The target, the ATP-dependent Clp protease ATP-binding subunit ClpC1 from Actinomycetota: MFERFTERARQVVVLAQEEARDLKHNYIGTEHLLLGLLREGDGVAARVLSALDVSLEDVRGTIMRIVGEGEHESQGQIPFTPRAKKVLELALREALSLGHNYIGTEHILLGLVRESEGVAARVLADLEADADRIRQEVMRVLSGPSRRPRQEGVQGSRPVRPQSHPVCGG

The starting design, a 71-residue minibinder: MTFDEIREEIMLVFFLIELNLYLAQYNGMKAAGGSRGRRRRVRRAYRRAMRRTNREYNRLMRAVDEAEAAQ

Folding the sequences together gives this model.
Amino acid sequence: MFERFTERARQVVVLAQEEARDLKHNYIGTEHLLLGLLREGDGVAARVLSALDVSLEDVRGTIMRIVGEGEHESQGQIPFTPRAKKVLELALREALSLGHNYIGTEHILLGLVRESEGVAARVLADLEADADRIRQEVMRVLSGPSRRPRQEGVQGSRPVRPQSHPVCGG
Amino acid sequence: MTFDEIREEIMLVFFLIELNLYLAQYNGMKAAGGSRGRRRRVRRAYRRAMRRTNREYNRLMRAVDEAEAAQ
Repeated sequence: MFERFTERARQVVVLAQEEARDLKHNYIGTEHLLLGLLREGDGVAARVLSALDVSLEDVRGTIMRIVGEGEHESQGQIPFTPRAKKVLELALREALSLGHNYIGTEHILLGLVRESEGVAARVLADLEADADRIRQEVMRVLSGPSRRPRQEGVQGSRPVRPQSHPVCGG
Repeated sequence: MTFDEIREEIMLVFFLIELNLYLAQYNGMKAAGGSRGRRRRVRRAYRRAMRRTNREYNRLMRAVDEAEAAQ
């Protein structure tokens, strides 16, 4: 399963943990996943957010206003919140729905916009980057010319969907 | 719950387990710093945990296939 994560998508999750640690939060929330997408900087998600004028600086400032800094630097592994877990589950479902055999930064972003109750959803709404705008821009970028690196969004040879059964509902 | 829905739930559970193993490796490598011995132990533990996780994933998926074939 994890081998289907692109290198950039893996980096997003690492950077999300680093953002939570830097803010002294003892959890990885949806806001940290959003920061991770922007800090990664080069994937489809980062390009989509840039096209919609969503900057790391604006997002970081908005997060600080909403949740602030924590009190103590976390040691070791920082757990995902239930909403951040939901975002990652929705990312997998978005990849499956699109027929993609990989989980890229664009799928994490699509999961973020589908999870509508977390801090990331609030931040994106404040910056006027709503779910419909983001989904449209993701689809535009993915359907663009082959000027994009071919390996973006692909990691290794294993597909997202198991070969042993169709994924379509019951 | 259909058998396909059960398979998707297994996929989601193991997706998150493997992601947490990856982060544990990253944190362990960072904590190990320049120590070759500690880095080697972190990498070995990660590979062992991933192999066990993959075996359990495959075992569960086979069990679902067998249950479906038996109905």

The site centred on a hydrophobic patch formed by the target's Phe5, Val13, Val14, Phe80, Leu88 and Leu92, bordered by its N-terminus and by polar residues such as Gln77, Lys85, Glu89 and Arg93. The binder laid its first helix along this patch, while its second helix reached only the target's Met1. All structures and effects on binding here were computed from a model's assessment of the interface, and none was measured. Each candidate was made from the baseline, the best design up to that point, and compared with it.

The first candidate combined N20V, Y22Q and D65Q. The binder's Asn20 had made a backbone hydrogen bond with target Gln77, Tyr22 had rested against target Arg10 and Val14, and Asp65 had no lasting partner. Predicted affinity decreased sharply, and the binder could no longer be placed reliably. Losing the aromatic ring, or putting a β-branched valine into the binding helix, could account for this, but the effects were not separated.

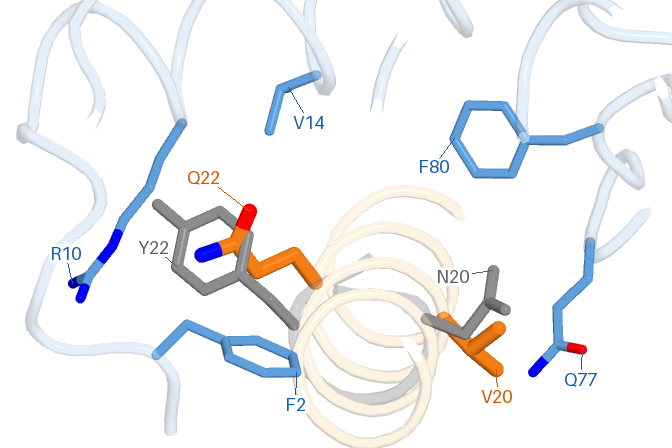
Y22Q and N20V near target Arg10, Val14 and Gln77, with old side chains in gray, new ones in orange and target residues in blue. Dashes in these pictures mark polar contacts in a single prediction; only those that persist from model to model count as bonds in the text.

Next came D4M, Y22D and M61N. Of the three original residues, only Tyr22 had engaged the target, at Arg10 and Val14. This candidate was expected to be a much weaker binder, and its position on the target was uncertain. Aspartate might seem a good partner for arginine, but it offers little surface to a valine and is a poor helix former. Position 22 was therefore the likeliest culprit.

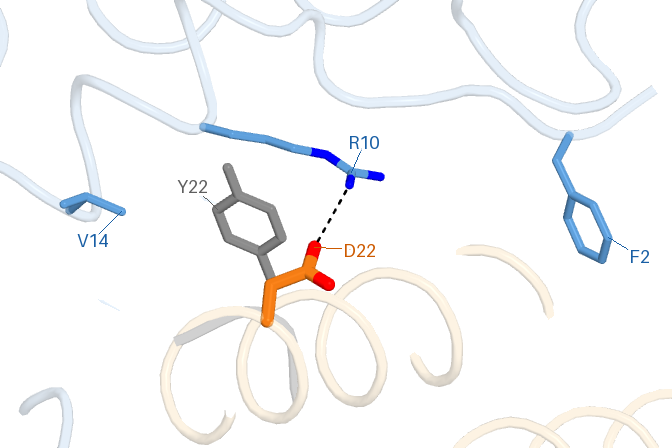
Y22D with target Phe2, Arg10 and Val14.

R7L changed a single first-helix arginine that had made no consistent contact with the target. The result was a large decrease in predicted affinity, with no dependable binding mode. The contacts did not explain the loss.

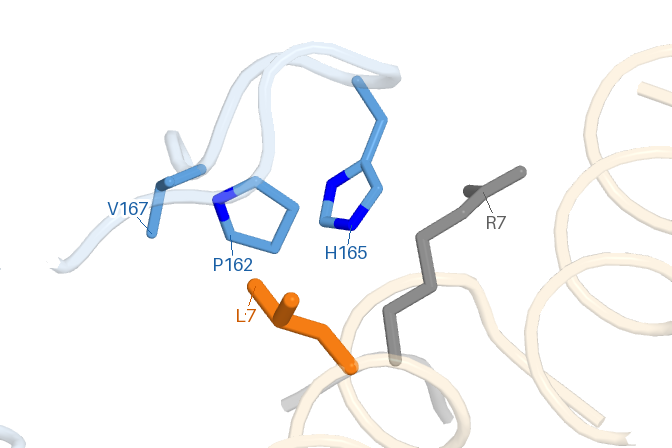
R7L, laid onto the baseline's pose, with target Pro162, His165 and Val167.

R7L then appeared alongside E18Y and Y46V. The binder's Glu18 had lain against target Met1 and Phe2 and hydrogen-bonded to the Phe2 backbone, while its Arg7 and Tyr46 were outside the interface. Predicted affinity again fell steeply. The binder shifted, and Tyr18 kept contact with target Phe2 but lacked the hydrogen bond. That loss may have mattered, although R7L had been damaging by itself.

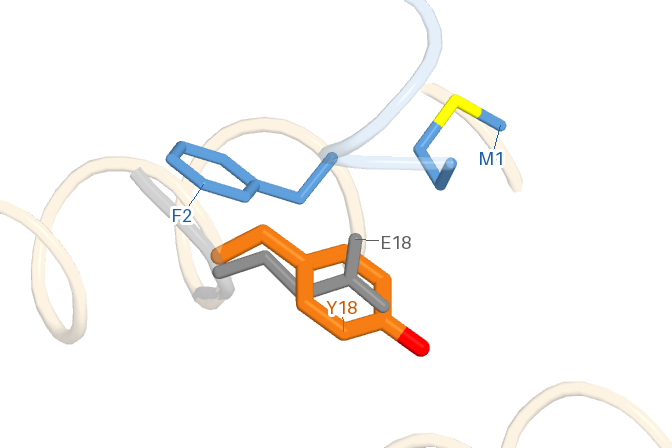
E18Y beside target Met1 and Phe2.

T2S removed a methyl group from the binder's N-terminal loop, where Thr2 had no regular target partner. Predicted affinity was essentially unchanged, and the replacement was not kept. Ser2 also stayed free, and a distant new hydrogen bond from binder Asn27 to target Arg21 brought no evident benefit.

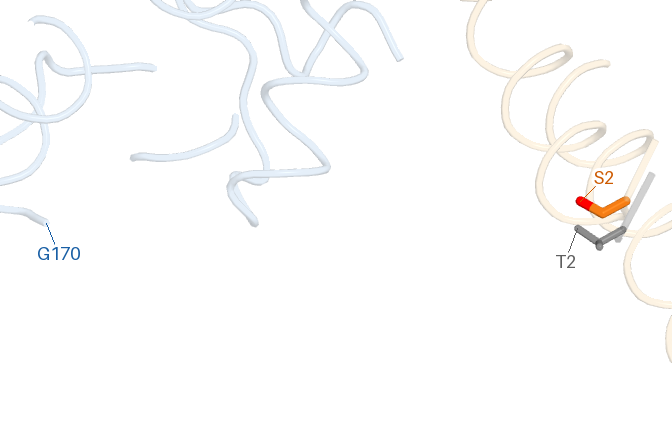
T2S with target Gly170.

R52I replaced a second-helix arginine that lay clear of the target. The candidate was expected to bind about as well as the baseline, which stayed in place. Ile52 was likewise outside the interface, probably explaining the tolerance. Elsewhere, binder Phe15 reached target Met1, binder Asn27 bonded to target Arg21, and binder Glu9 approached the like-charged target Glu89.

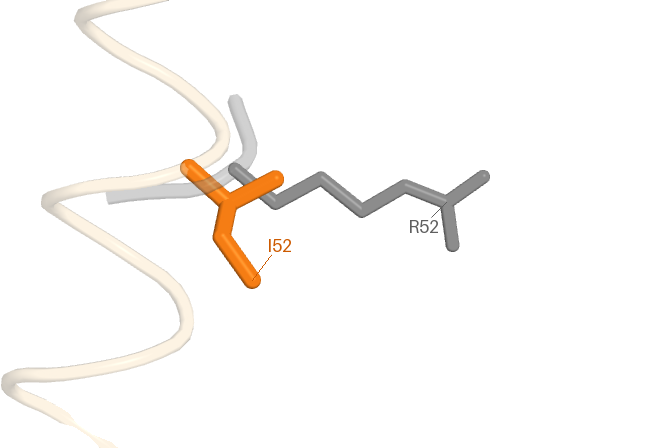
R52I, with no target residue close enough to be drawn.

L16H altered a first-helix leucine that had leaned on target Lys85 and Leu88. Predicted affinity increased, and this candidate became the baseline. His16 kept the contact with Lys85, gave up Leu88 and hydrogen-bonded to target Glu89. As the binder shifted, its Phe15 gained target Met1 and Phe2, while its Tyr57 left Met1. Position 16 faced the charged rim of the patch, where a side chain able both to pack and to donate a hydrogen bond plausibly fitted better than a hydrocarbon.

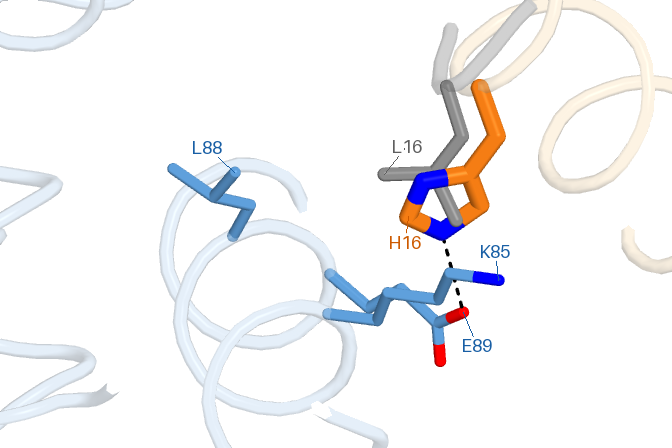
L16H among target Lys85, Leu88 and Glu89.

With His16 in place, the next candidate added E8K, Y22F and K30G. Binder Glu8 had formed a salt bridge with target Arg93, Tyr22 had covered target Phe2, Arg10 and Val14, and Lys30 had just grazed target Glu18. A far weaker binder was predicted, and no trustworthy pose emerged. Reversing the charge opposite Arg93 was an obvious suspect, but glycine could also have loosened the helix, and the tyrosine hydroxyl may have counted.

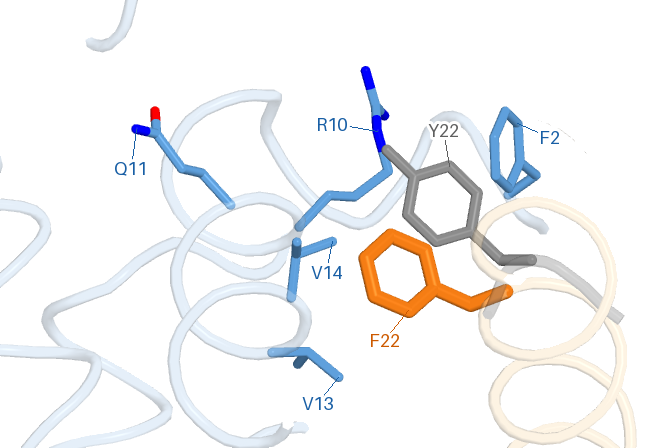
Y22F with target Phe2, Arg10 and Val14.

F15L, L19I and Y22R all fell on the binder's hydrophobic face. Phe15 had touched target Met1, Phe2, Phe5, Leu88 and Leu92; Leu19 had met target Phe2, Val13 and Phe80; and Tyr22 had covered target Phe2, Arg10 and Val14. Predicted affinity decreased greatly. The binder adopted a different pose, with Leu15 on target Val13, Phe80 and Leu88, Ile19 on target Leu88 and Leu92, and Arg22 salt-bridged to target Glu89. Together the replacements apparently spoiled the original fit, and the new salt bridge did not compensate.

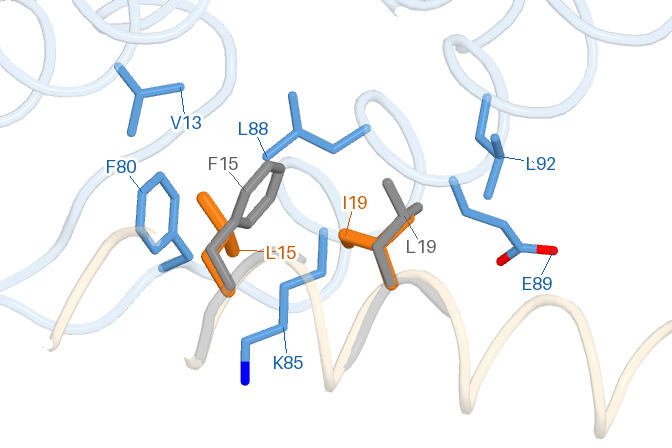
F15L and L19I, with the old binder laid onto the new pose, near target Val13, Phe80, Leu88 and Leu92.

E18W was tried alone. The binder's glutamate had hydrogen-bonded to the backbone of target Met1 and Phe2 and rested on Phe2, close to the like charge of target Glu3. This candidate was expected to be a weaker binder. Trp18 lay against Met1 and Phe2 without those bonds, and binder Phe15 lost touch with Phe2. The backbone bonds seemed to be worth more than added bulk or relief from charge repulsion.

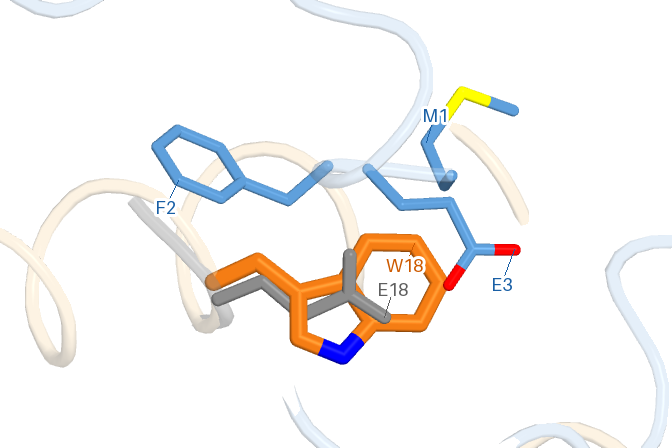
E18W beside target Met1, Phe2 and Glu3.

Another candidate brought together F15I, Q25Y and Y57F. Binder Phe15 had sat among target Met1, Phe2, Phe5, Leu88 and Leu92, whereas Gln25 and Tyr57 had no persistent contacts in this baseline. It was expected to be a stronger binder, and all three replacements were carried forward. In a shifted pose, Ile15 met target Arg4, Phe5, Leu88 and Leu92, Tyr25 lay against target Pro159, and Phe57 on the second helix covered target Met1 and Phe2.

The first helix also gained contacts with target Leu92 and Leu96 and lost some with Met1 and Phe2. Its Glu18 now bonded to the backbone of target Arg4 and Phe5 and formed a salt bridge with target Arg10. A smaller residue at 15 may have let the helix settle while the aromatic rings widened the interface, but no single replacement could be credited.

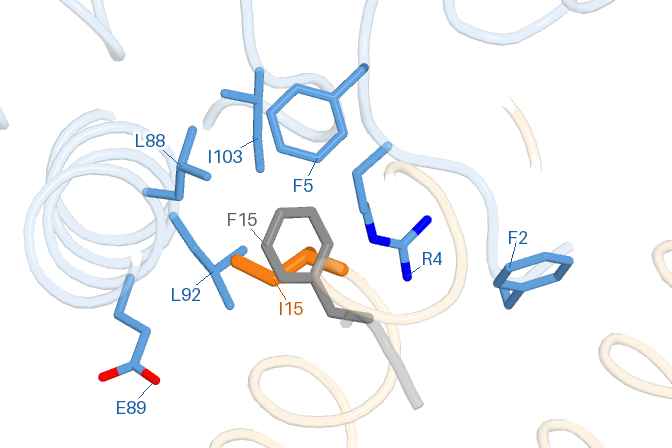
F15I among target Arg4, Phe5, Leu88 and Leu92.

E8D, E18Q and Y46T followed. Binder Glu8 had paired with target Arg93 and touched Leu96, binder Glu18 had held the network just described, and Tyr46 had come to rest on target Pro159. Predicted affinity dropped a long way. Asp8 scarcely reached its partners, Gln18 bonded to the target's Phe2 backbone with no bridge to Arg10, and Thr46 lost the proline. The binder shifted, and its His16 parted from target Glu89. Both the reach and the charge of the glutamates probably mattered, though the lost ring could have contributed.

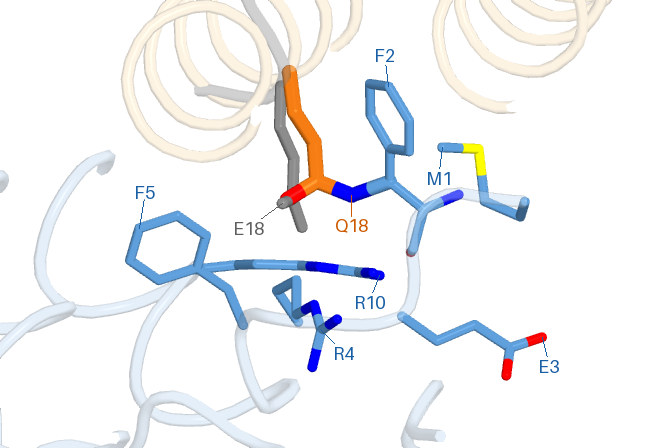
E18Q with target Phe2, Arg4, Phe5 and Arg10.

H16W enlarged the histidine that had contacted target Lys85 and hydrogen-bonded to Glu89. Predicted affinity decreased. Trp16 lay against target Phe80, Lys85 and Leu88 but made no bond to Glu89, and binder Phe14 and Glu18 lost their packing against target Phe2. Both leucine and tryptophan had now reached Leu88 and fared worse than histidine, suggesting that the polar contact was the more valuable one here.

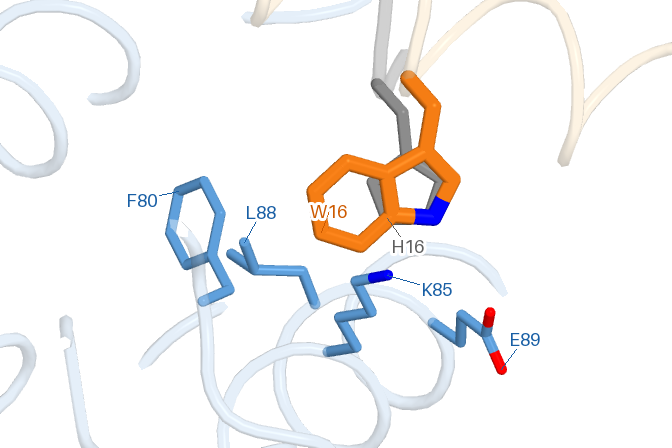
H16W among target Phe80, Lys85, Leu88 and Glu89.

Y25L, Y26L and M29Y changed the far end of the first helix. Tyr25 had touched target Pro159, Tyr26 target Val14 and Pro162, and Met29 that same Pro162. The candidate was expected to be a much weaker binder and could not be positioned with confidence. Aromatic faces pack well against proline rings, so removing the tyrosines may have been costly, although the bulkier residue at 29 could share the blame.

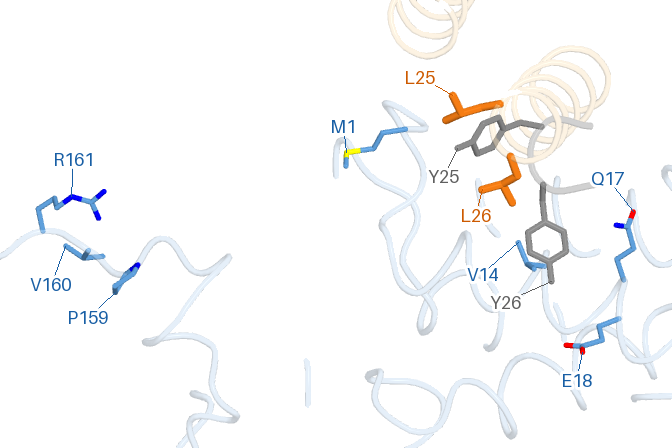
Y26L and Y25L near target Val14, Pro159 and Val160.

L12W replaced a first-helix leucine nestled against target Glu89 and Leu92. A large decrease in predicted affinity followed. Trp12 contacted target Lys85, Leu88 and Glu89, and binder Ile15 gained target Ile103, but binder His16 lost its hold on Glu89. The large indole probably crowded the neighbouring histidine away from its partner.

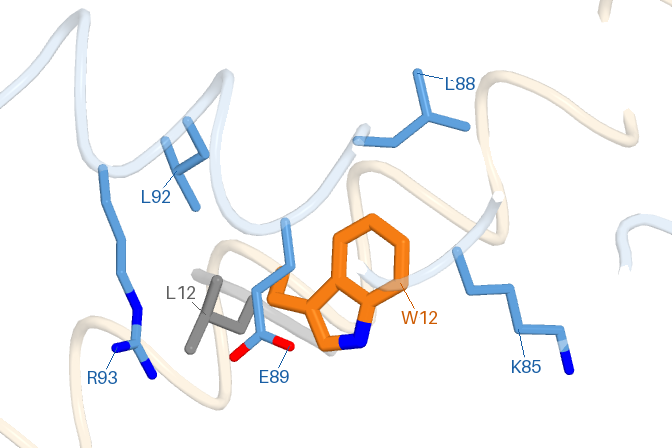
L12W with target Lys85, Leu88, Glu89 and Leu92.

The best design overall carried F15I, L16H, Q25Y and Y57F. It had a confidently modelled interface and was expected to be a far stronger binder than the start.

Its sequence: MTFDEIREEIMLVFIHIELNLYLAYYNGMKAAGGSRGRRRRVRRAYRRAMRRTNREFNRLMRAVDEAEAAQ

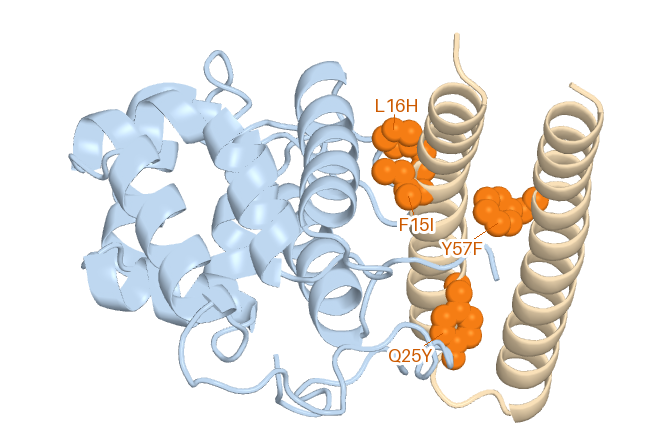
The whole final complex, with the target in pale blue, the binder in pale orange and the side chains that differ from the start as orange spheres.

Against this target, the predictions favored a helix with a core of medium-sized aliphatic side chains, Leu12, Ile15, Leu19 and Leu23, over the target's Phe5, Val13, Phe80, Leu88 and Leu92. Around it they favored polar residues matched to the rim: a glutamate at 8 long enough to reach target Arg93, a histidine at 16 for target Glu89, and a glutamate at 18 for the target's N-terminal backbone and Arg10. Aromatic residues completed the interface, with Tyr22 and Tyr26 on target Val14, Tyr25 and Tyr46 on target Pro159, and Phe57 on target Met1 and Phe2. The support for these aromatics, and for Glu8 and Ile15, came only from combined replacements.

The predictions argued against tryptophan at binder positions 12, 16 and 18, where extra bulk came at the cost of hydrogen bonds, and against leucine in place of binder Arg7, despite its lack of a regular partner. Less directly, they disfavored shortening Glu8 or reversing its charge, neutralizing the binder's Glu18, and giving up the interface tyrosines.